# Editing a minibinder against a PaaI family thioesterase

The target is a PaaI family thioesterase from Bacillaceae.

Target sequence: MINERNYNLHSAFFNHLGIKREPNDNKNVIISLNTKEEHCNESGVLSNGIYYTLLDIALGTSITEMKNCFTITINMHVQVYENRYVEQLTCKGRSINITGNIGSGVGNIFDENGNHCASGSATFKIIPAGGERKY

Starting binder sequence: HFFDDFDAFDDYFRKLFLILFLADELLEEAKRKGEKKVKVTLRAGDIDFSFTIDVDNGSVTMNFPDGPEVEFDR

Folding the sequences together gives this model.
Amino acid sequence: MINERNYNLHSAFFNHLGIKREPNDNKNVIISLNTKEEHCNESGVLSNGIYYTLLDIALGTSITEMKNCFTITINMHVQVYENRYVEQLTCKGRSINITGNIGSGVGNIFDENGNHCASGSATFKIIPAGGERKY
Amino acid sequence: HFFDDFDAFDDYFRKLFLILFLADELLEEAKRKGEKKVKVTLRAGDIDFSFTIDVDNGSVTMNFPDGPEVEFDR
């Protein structure tokens, strides 16, 4: 199903992804990325996978920062507005709701000039961490 | 078993990121074919997921199966 070339491309991209955590504002987890040519698809624009990945990370972190937990993505909706190469992306994400073992969040991505590049929302299954372990 | 859950969790992250980039490849192929909207349902091992791609709006909706079964001591 997933072949080695596609996996290696994503893994190499992930390994070279230079995501930096920025200080939170009052409402958002903030991460940034300085883009590189290897982040581009064969059309010469940024791979949309970058936007999806940034949102997944920022929104998931917005939940794990509030609880000692792990998150598993249930669904995600992403709207991408920019279809060109940009030099820097800043993703801001925040949790909307945490009820039981379900969390949700929304986020937005901006370029270096403050232009709105993408937006998204996601719902996560919350798995508590830090319980006692038996092996 | 917590050990099994941790291994499945690592494997889940690998698969999740590959799936996110698959969505991009599907979008790019839809553009090349001149398609406006695409719905795809795929199975990768035990994981079912689906994409709804709207090329005109530049949007993707992704749905993943329930995560791995996980049991934690509390």

All structures and binding changes described here are predictions of a computational model, not experimental observations.

## The binder's third strand and first helix

The first candidate carries V60Y. In the starting design, which is the initial parent, V60 lies in the binder's third strand, rests against target Y52 and forms a backbone hydrogen bond with target V78. The edit is predicted to reduce affinity. The candidate cannot be placed reliably on the target, so its contacts are unknown. Tyrosine may be too bulky for a site where the two backbones must stay close enough to pair. V60 is retained.

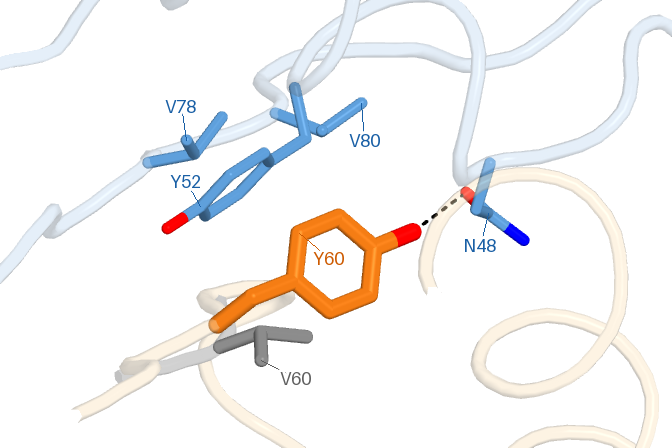
Binder edit V60Y beside target N48, Y52, V78 and V80, with the old side chain gray, the new one orange and target residues blue. Here and below, any dashes link polar atoms that lie close in one sampled model; only those that persist from model to model count as bonds in the text.

D24L edits the binder's first helix, where D24 fits against target S47 and N48, hydrogen bonding to S47 and to the backbone of N48. Swapped into the parent, leucine severely impairs modelled binding. No dependable binding arrangement emerges. Leucine resembles aspartate in shape, but its side chain cannot accept hydrogen bonds, so it probably leaves this polar patch without a partner. D24 stays.

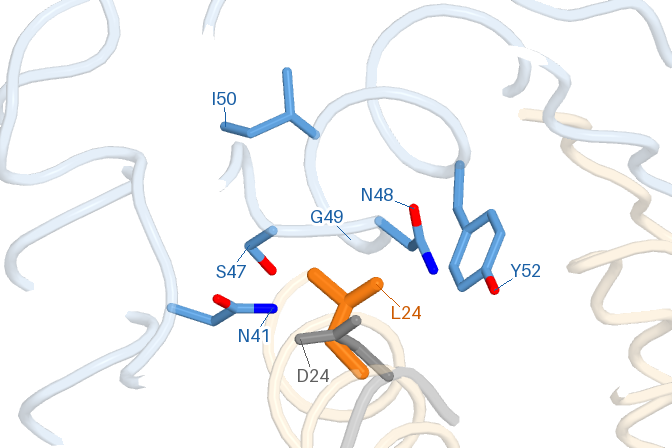
Binder edit D24L, overlaid on the parent's pose, near target N41, S47, N48 and G49.

The next candidate combines F13L, D24H and L27P in the same helix. Besides the hydrogen bonds of D24, the old residues offer only light contacts: binder F13 with target T71, and binder L27 with target N48 and Y52. The expectation is that the combination weakens binding, and it is set aside. Its placement is uncertain. Histidine may fail to reproduce the aspartate's bonds, and proline may distort the helix, but the three effects cannot be separated.

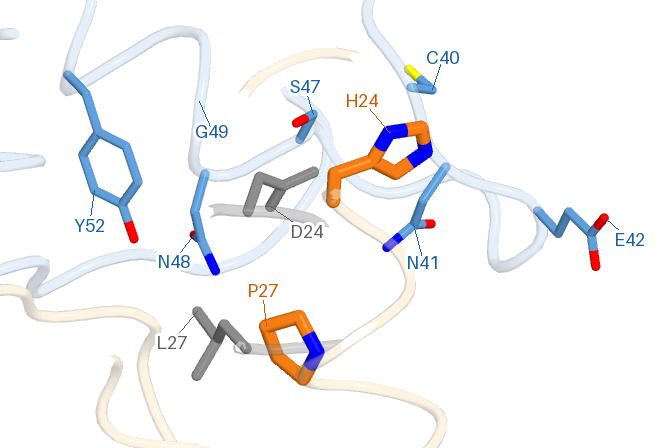
Binder edits D24H and L27P near target N41, S47, N48 and Y52.

## The margins of the interface

K15N replaces a lysine in the binder's first helix that has no persistent contact with the target. In the modelled complex, this edit enhances affinity. The asparagine makes no persistent contact either, although the binder shifts on the target. Direct contacts therefore do not explain the gain. The K15N candidate becomes the parent.

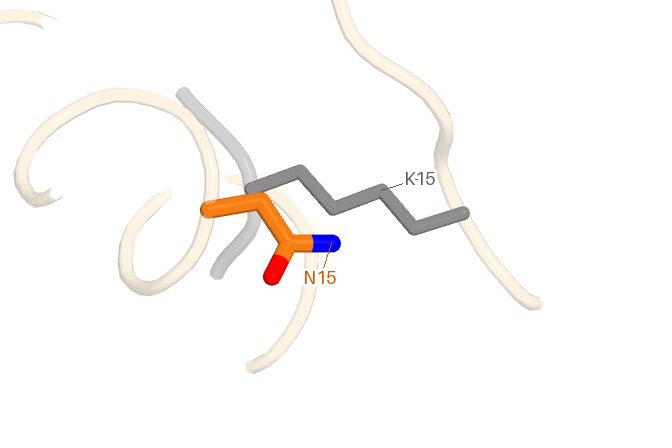
Binder edit K15N, with no target residue close enough to be drawn.

F2H alters the loop at the binder's N terminus, where F2 lies against target F70. Introduced into the new parent, it impairs predicted binding. The histidine finds no lasting partner and the binder moves. Binder L27 gains contact with target N48, but binder L20 loses target M76, and binder F21 loses target G49 and I50. The contact between the two phenylalanines may help seat the helix, and F2 is kept.

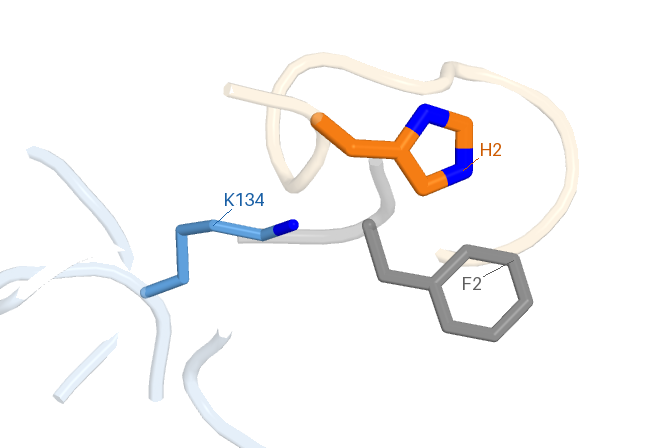
Binder edit F2H near target K134, with the parent overlaid on the new pose.

L27Y places a larger, aromatic side chain where binder L27 only grazes target N48 and Y52. Binding is expected to remain about the same. The tyrosine merely brushes N48, while binder D24 gains a hydrogen bond to that residue. The ring probably buries too little surface to matter, and the parent keeps L27.

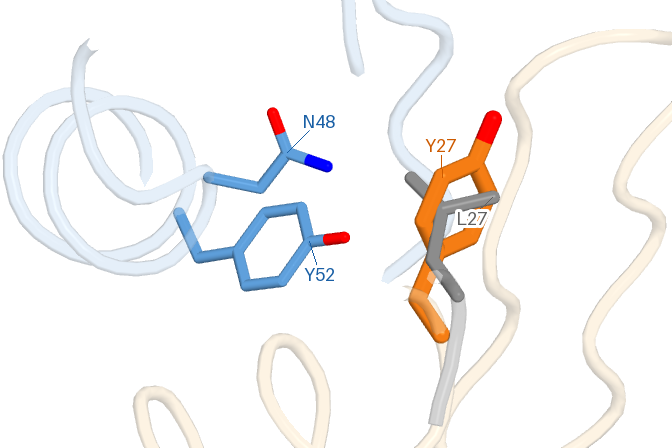
Binder edit L27Y beside target N48 and Y52.

## The surface around target Y52 and M76

M62Q returns to the third strand. Binder M62 nestles against target Y52 and M76, while its backbone hydrogen bonds to target N75 and to the backbone of M76. The computed result is a large reduction in affinity. The candidate has no well-defined position on the target. Glutamine is close to methionine in length, so the likely problem is polarity: burying an amide costs hydrogen bonds to water that a hydrophobic surface cannot replace. The edit is dropped.

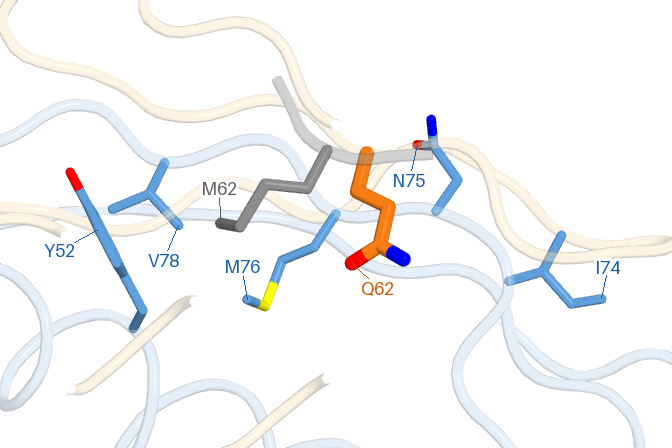
Binder edit M62Q, overlaid on the parent's pose, near target Y52, N75 and M76.

F9Y, L20F and S59T arrive together. In the binder's helix, F9 touches target F70 and L20 touches target Y52 and M76; in its third strand, S59 touches target Q79. Added to the parent, the set boosts predicted binding.

Each new residue keeps the old contacts and extends them. Binder Y9 hydrogen bonds to the backbone of target T71, binder F20 reaches target T53 and D56, and binder T59 meets target H77. Binder D24 also gains a hydrogen bond to target N41. The ring of F20 plausibly fills more space, and threonine generally suits strands, but no single edit can take the credit. All three pass into the new parent.

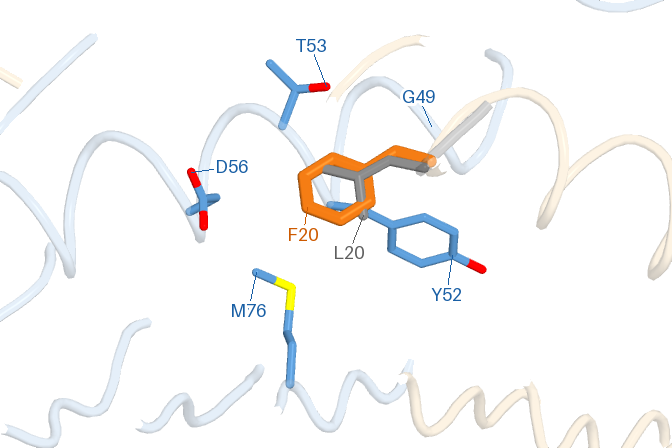
Binder edit L20F among target G49, Y52, T53, D56 and M76.

M62F replaces the binder methionine that still lies against target Y52 and M76. The prediction is that it strengthens binding. Phenylalanine keeps both contacts and the backbone pairing with M76. As the pose adjusts, binder F20 gains target G49 and the side chain of binder V60 meets target V78, while binder A23 loses target Y52. Taken with M62Q, this suggests that the site prefers a nonpolar side chain, with a rigid ring fitting better than a flexible chain. This candidate becomes the parent.

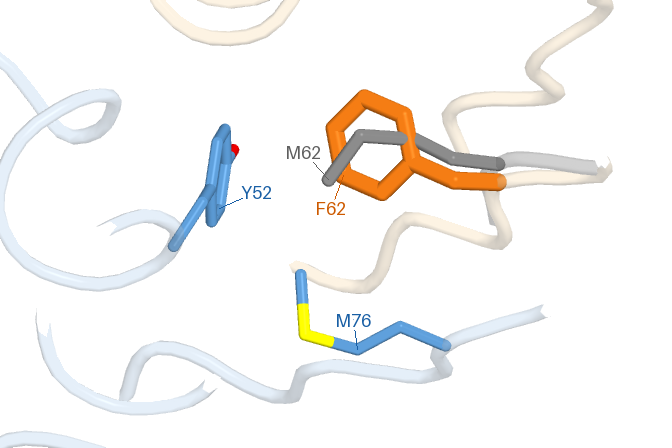
Binder edit M62F beside target Y52 and M76.

## The target's N-terminal segment and the wider binding face

D10E lengthens an acidic side chain in the first helix. Binder D10 sits against target S11 and hydrogen bonds both to it and to the backbone of target A12 and F13. In the computed complex, the edit is roughly neutral for affinity. Glutamate bonds to target H10 instead, and the binder shifts. Binder F17 trades target L17 for I57, binder F3 loses target F70, and binder F13 loses target F14. The new contacts may offset the lost ones. D10 remains in the parent.

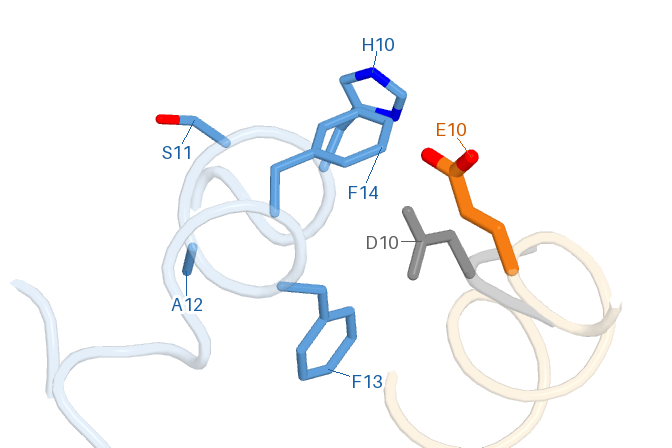
Binder edit D10E beside target H10, S11, A12, F13 and F14.

Another candidate combines F3Q, R14K and F62Y. Binder F3, in the N-terminal loop, contacts target F70 and I127; binder R14, in the helix, contacts target F13; and binder F62 contacts target Y52 and M76. Together, the edits greatly impair modelled binding, and none is kept.

Binder Q3 only skims target K134, whereas binder K14 and Y62 keep their predecessors' partners. Y62 adds a backbone hydrogen bond to target N75, and binder F2 gains target R133. Losing the hydrophobic contacts of F3 could explain the decline, as could burying a hydroxyl at position 62; this candidate cannot distinguish them.

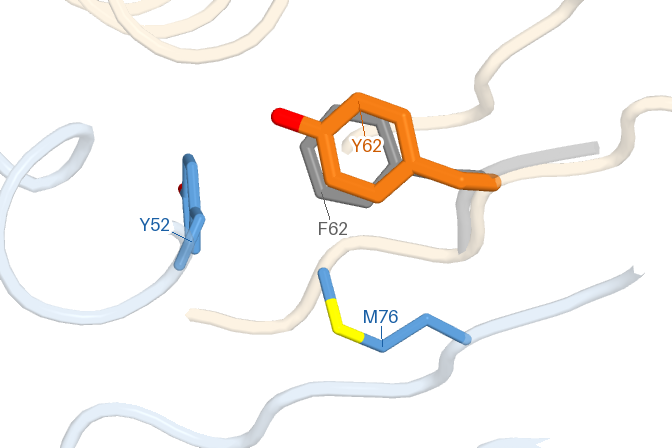
Binder edit F62Y beside target Y52 and M76.

D10S, F20H and N63P span the helix and the third strand. Binder D10 bonds to target residues S11 through F13, binder F20 covers target G49, Y52, T53, D56 and M76, and binder N63 lightly touches target I74 and N75. This combination is expected to weaken binding greatly, and it is discarded. The modelled placement is too uncertain to reveal contacts. Any of the edits could contribute: serine removes a charge, histidine brings polarity to a largely nonpolar site, and proline can disrupt a strand.

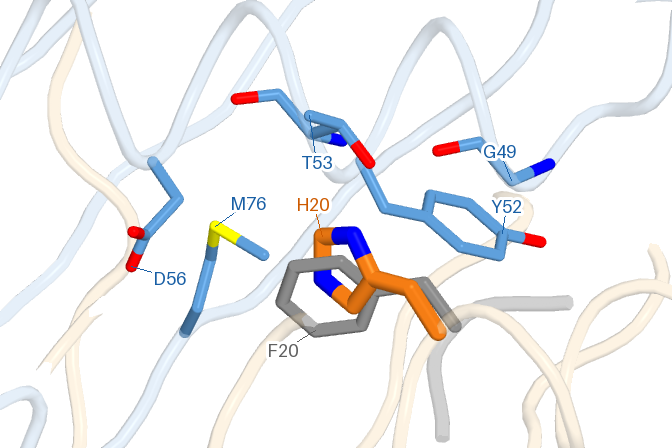
Binder edit F20H, overlaid on the parent's pose, among target G49, Y52, T53, D56 and M76.

## The face of the binder helix and the paired strand

D10W, F17Y and L27F enlarge three helix residues. Binder D10 supplies the hydrogen bonds around target S11, binder F17 rests on target F13, L17 and T53, and binder L27 grazes target N48. Predicted affinity falls sharply, so the parent stands.

Binder W10 and Y17 both settle against target F13, and binder F27 stays peripheral. In the shifted pose, binder P68 and F72 gain contacts, while binder F3, F20 and V60 lose target F70, G49 and V78, respectively. The combined bulk may push the helix out of its seat.

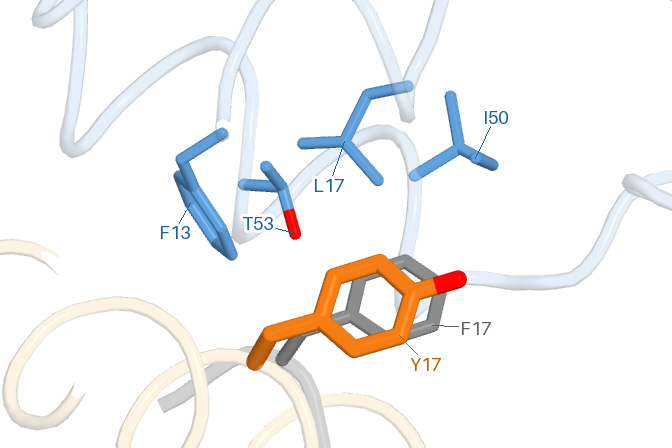
Binder edit F17Y near target F13, L17, I50 and T53.

F21G removes a helix side chain that lies across target S47, G49 and I50. Placed in the parent, it does not appreciably alter computed binding. Glycine retains only faint contact with G49; binder F13 gains target F13, and binder V60 loses its side-chain contact with target V78. The ring of F21 apparently contributes less than its contacts suggest, or the neighboring adjustment compensates. The edit is not carried forward.

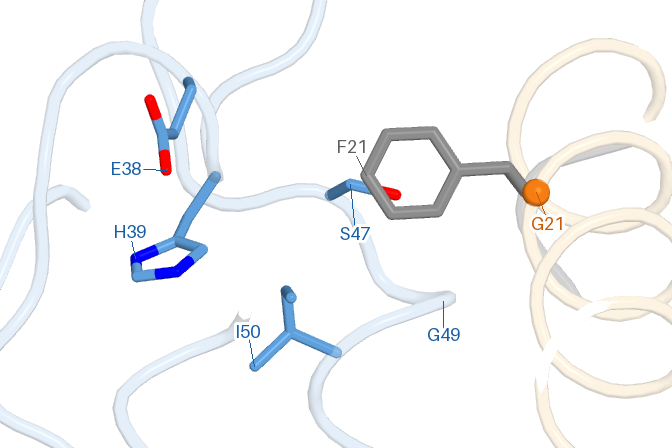
Binder edit F21G near target S47, G49 and I50.

F17I, E28I and N63D form the next candidate. Binder F17 engages target F13, L17 and T53, whereas binder E28 only brushes target N41 and N83, and binder N63 brushes target I74 and N75. The prediction is weaker binding, and the parent is retained.

Binder I17 reaches only T53, I28 has no stable contact, and D63 remains marginal. As the binder moves, its D24 gains a hydrogen bond to target N48, but its F3, D10 and F20 each lose an interaction. The shorter reach of isoleucine at position 17 is a plausible cause, although that edit is never tested alone.

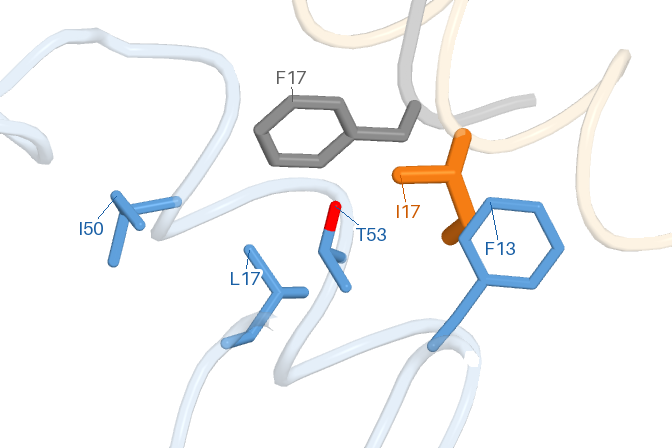
Binder edit F17I near target F13, L17, I50 and T53.

N63V edits the third strand, where binder N63 makes glancing contact with target I74 and N75. The edit is computed to be about neutral for affinity. Valine touches the same residues just as lightly, which suggests that this side chain adds little to the interface. N63 is kept.

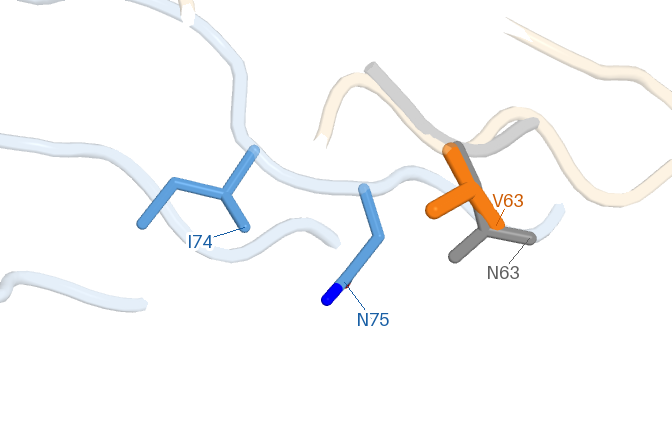
Binder edit N63V beside target I74 and N75.

## The whole interface

The best design is the M62F candidate, which also carries F9Y, K15N, L20F and S59T. Its predicted binding is far better than that of the starting design, and its interface is modelled with confidence.

Final binder sequence: HFFDDFDAYDDYFRNLFLIFFLADELLEEAKRKGEKKVKVTLRAGDIDFSFTIDVDNGTVTFNFPDGPEVEFDR

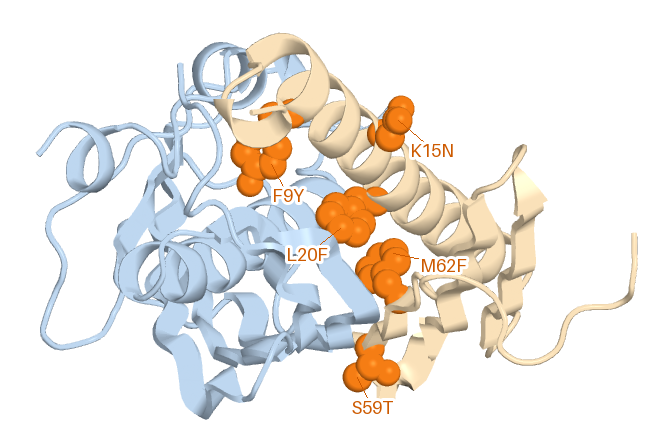
The final complex, with the target pale blue, the binder pale orange and side chains that differ from the start shown as orange spheres.

The predictions favor a binder that pairs a strand with the target and lays a helix alongside. The backbones of binder G58, V60, F62 and F64 bond to target V80, V78, M76 and I74, and compact valine is preferred to tyrosine at position 60. Target Y52 and M76 favor nonpolar rings, with direct support for binder F62 and support from combined edits for F20. Target N41, S47 and N48 favor a small hydrogen-bond acceptor, supplied by binder D24.

Phenylalanine also appears useful at binder position 2 and, less certainly, at 3 and 17. Position 10 accepts either acidic residue, while positions 21, 27 and 63 tolerate the single edits tried. The predictions argue against polar groups at position 62, against losing the hydrogen bonds of D24 and, more tentatively, against histidine at position 20 or proline within the helix or strand.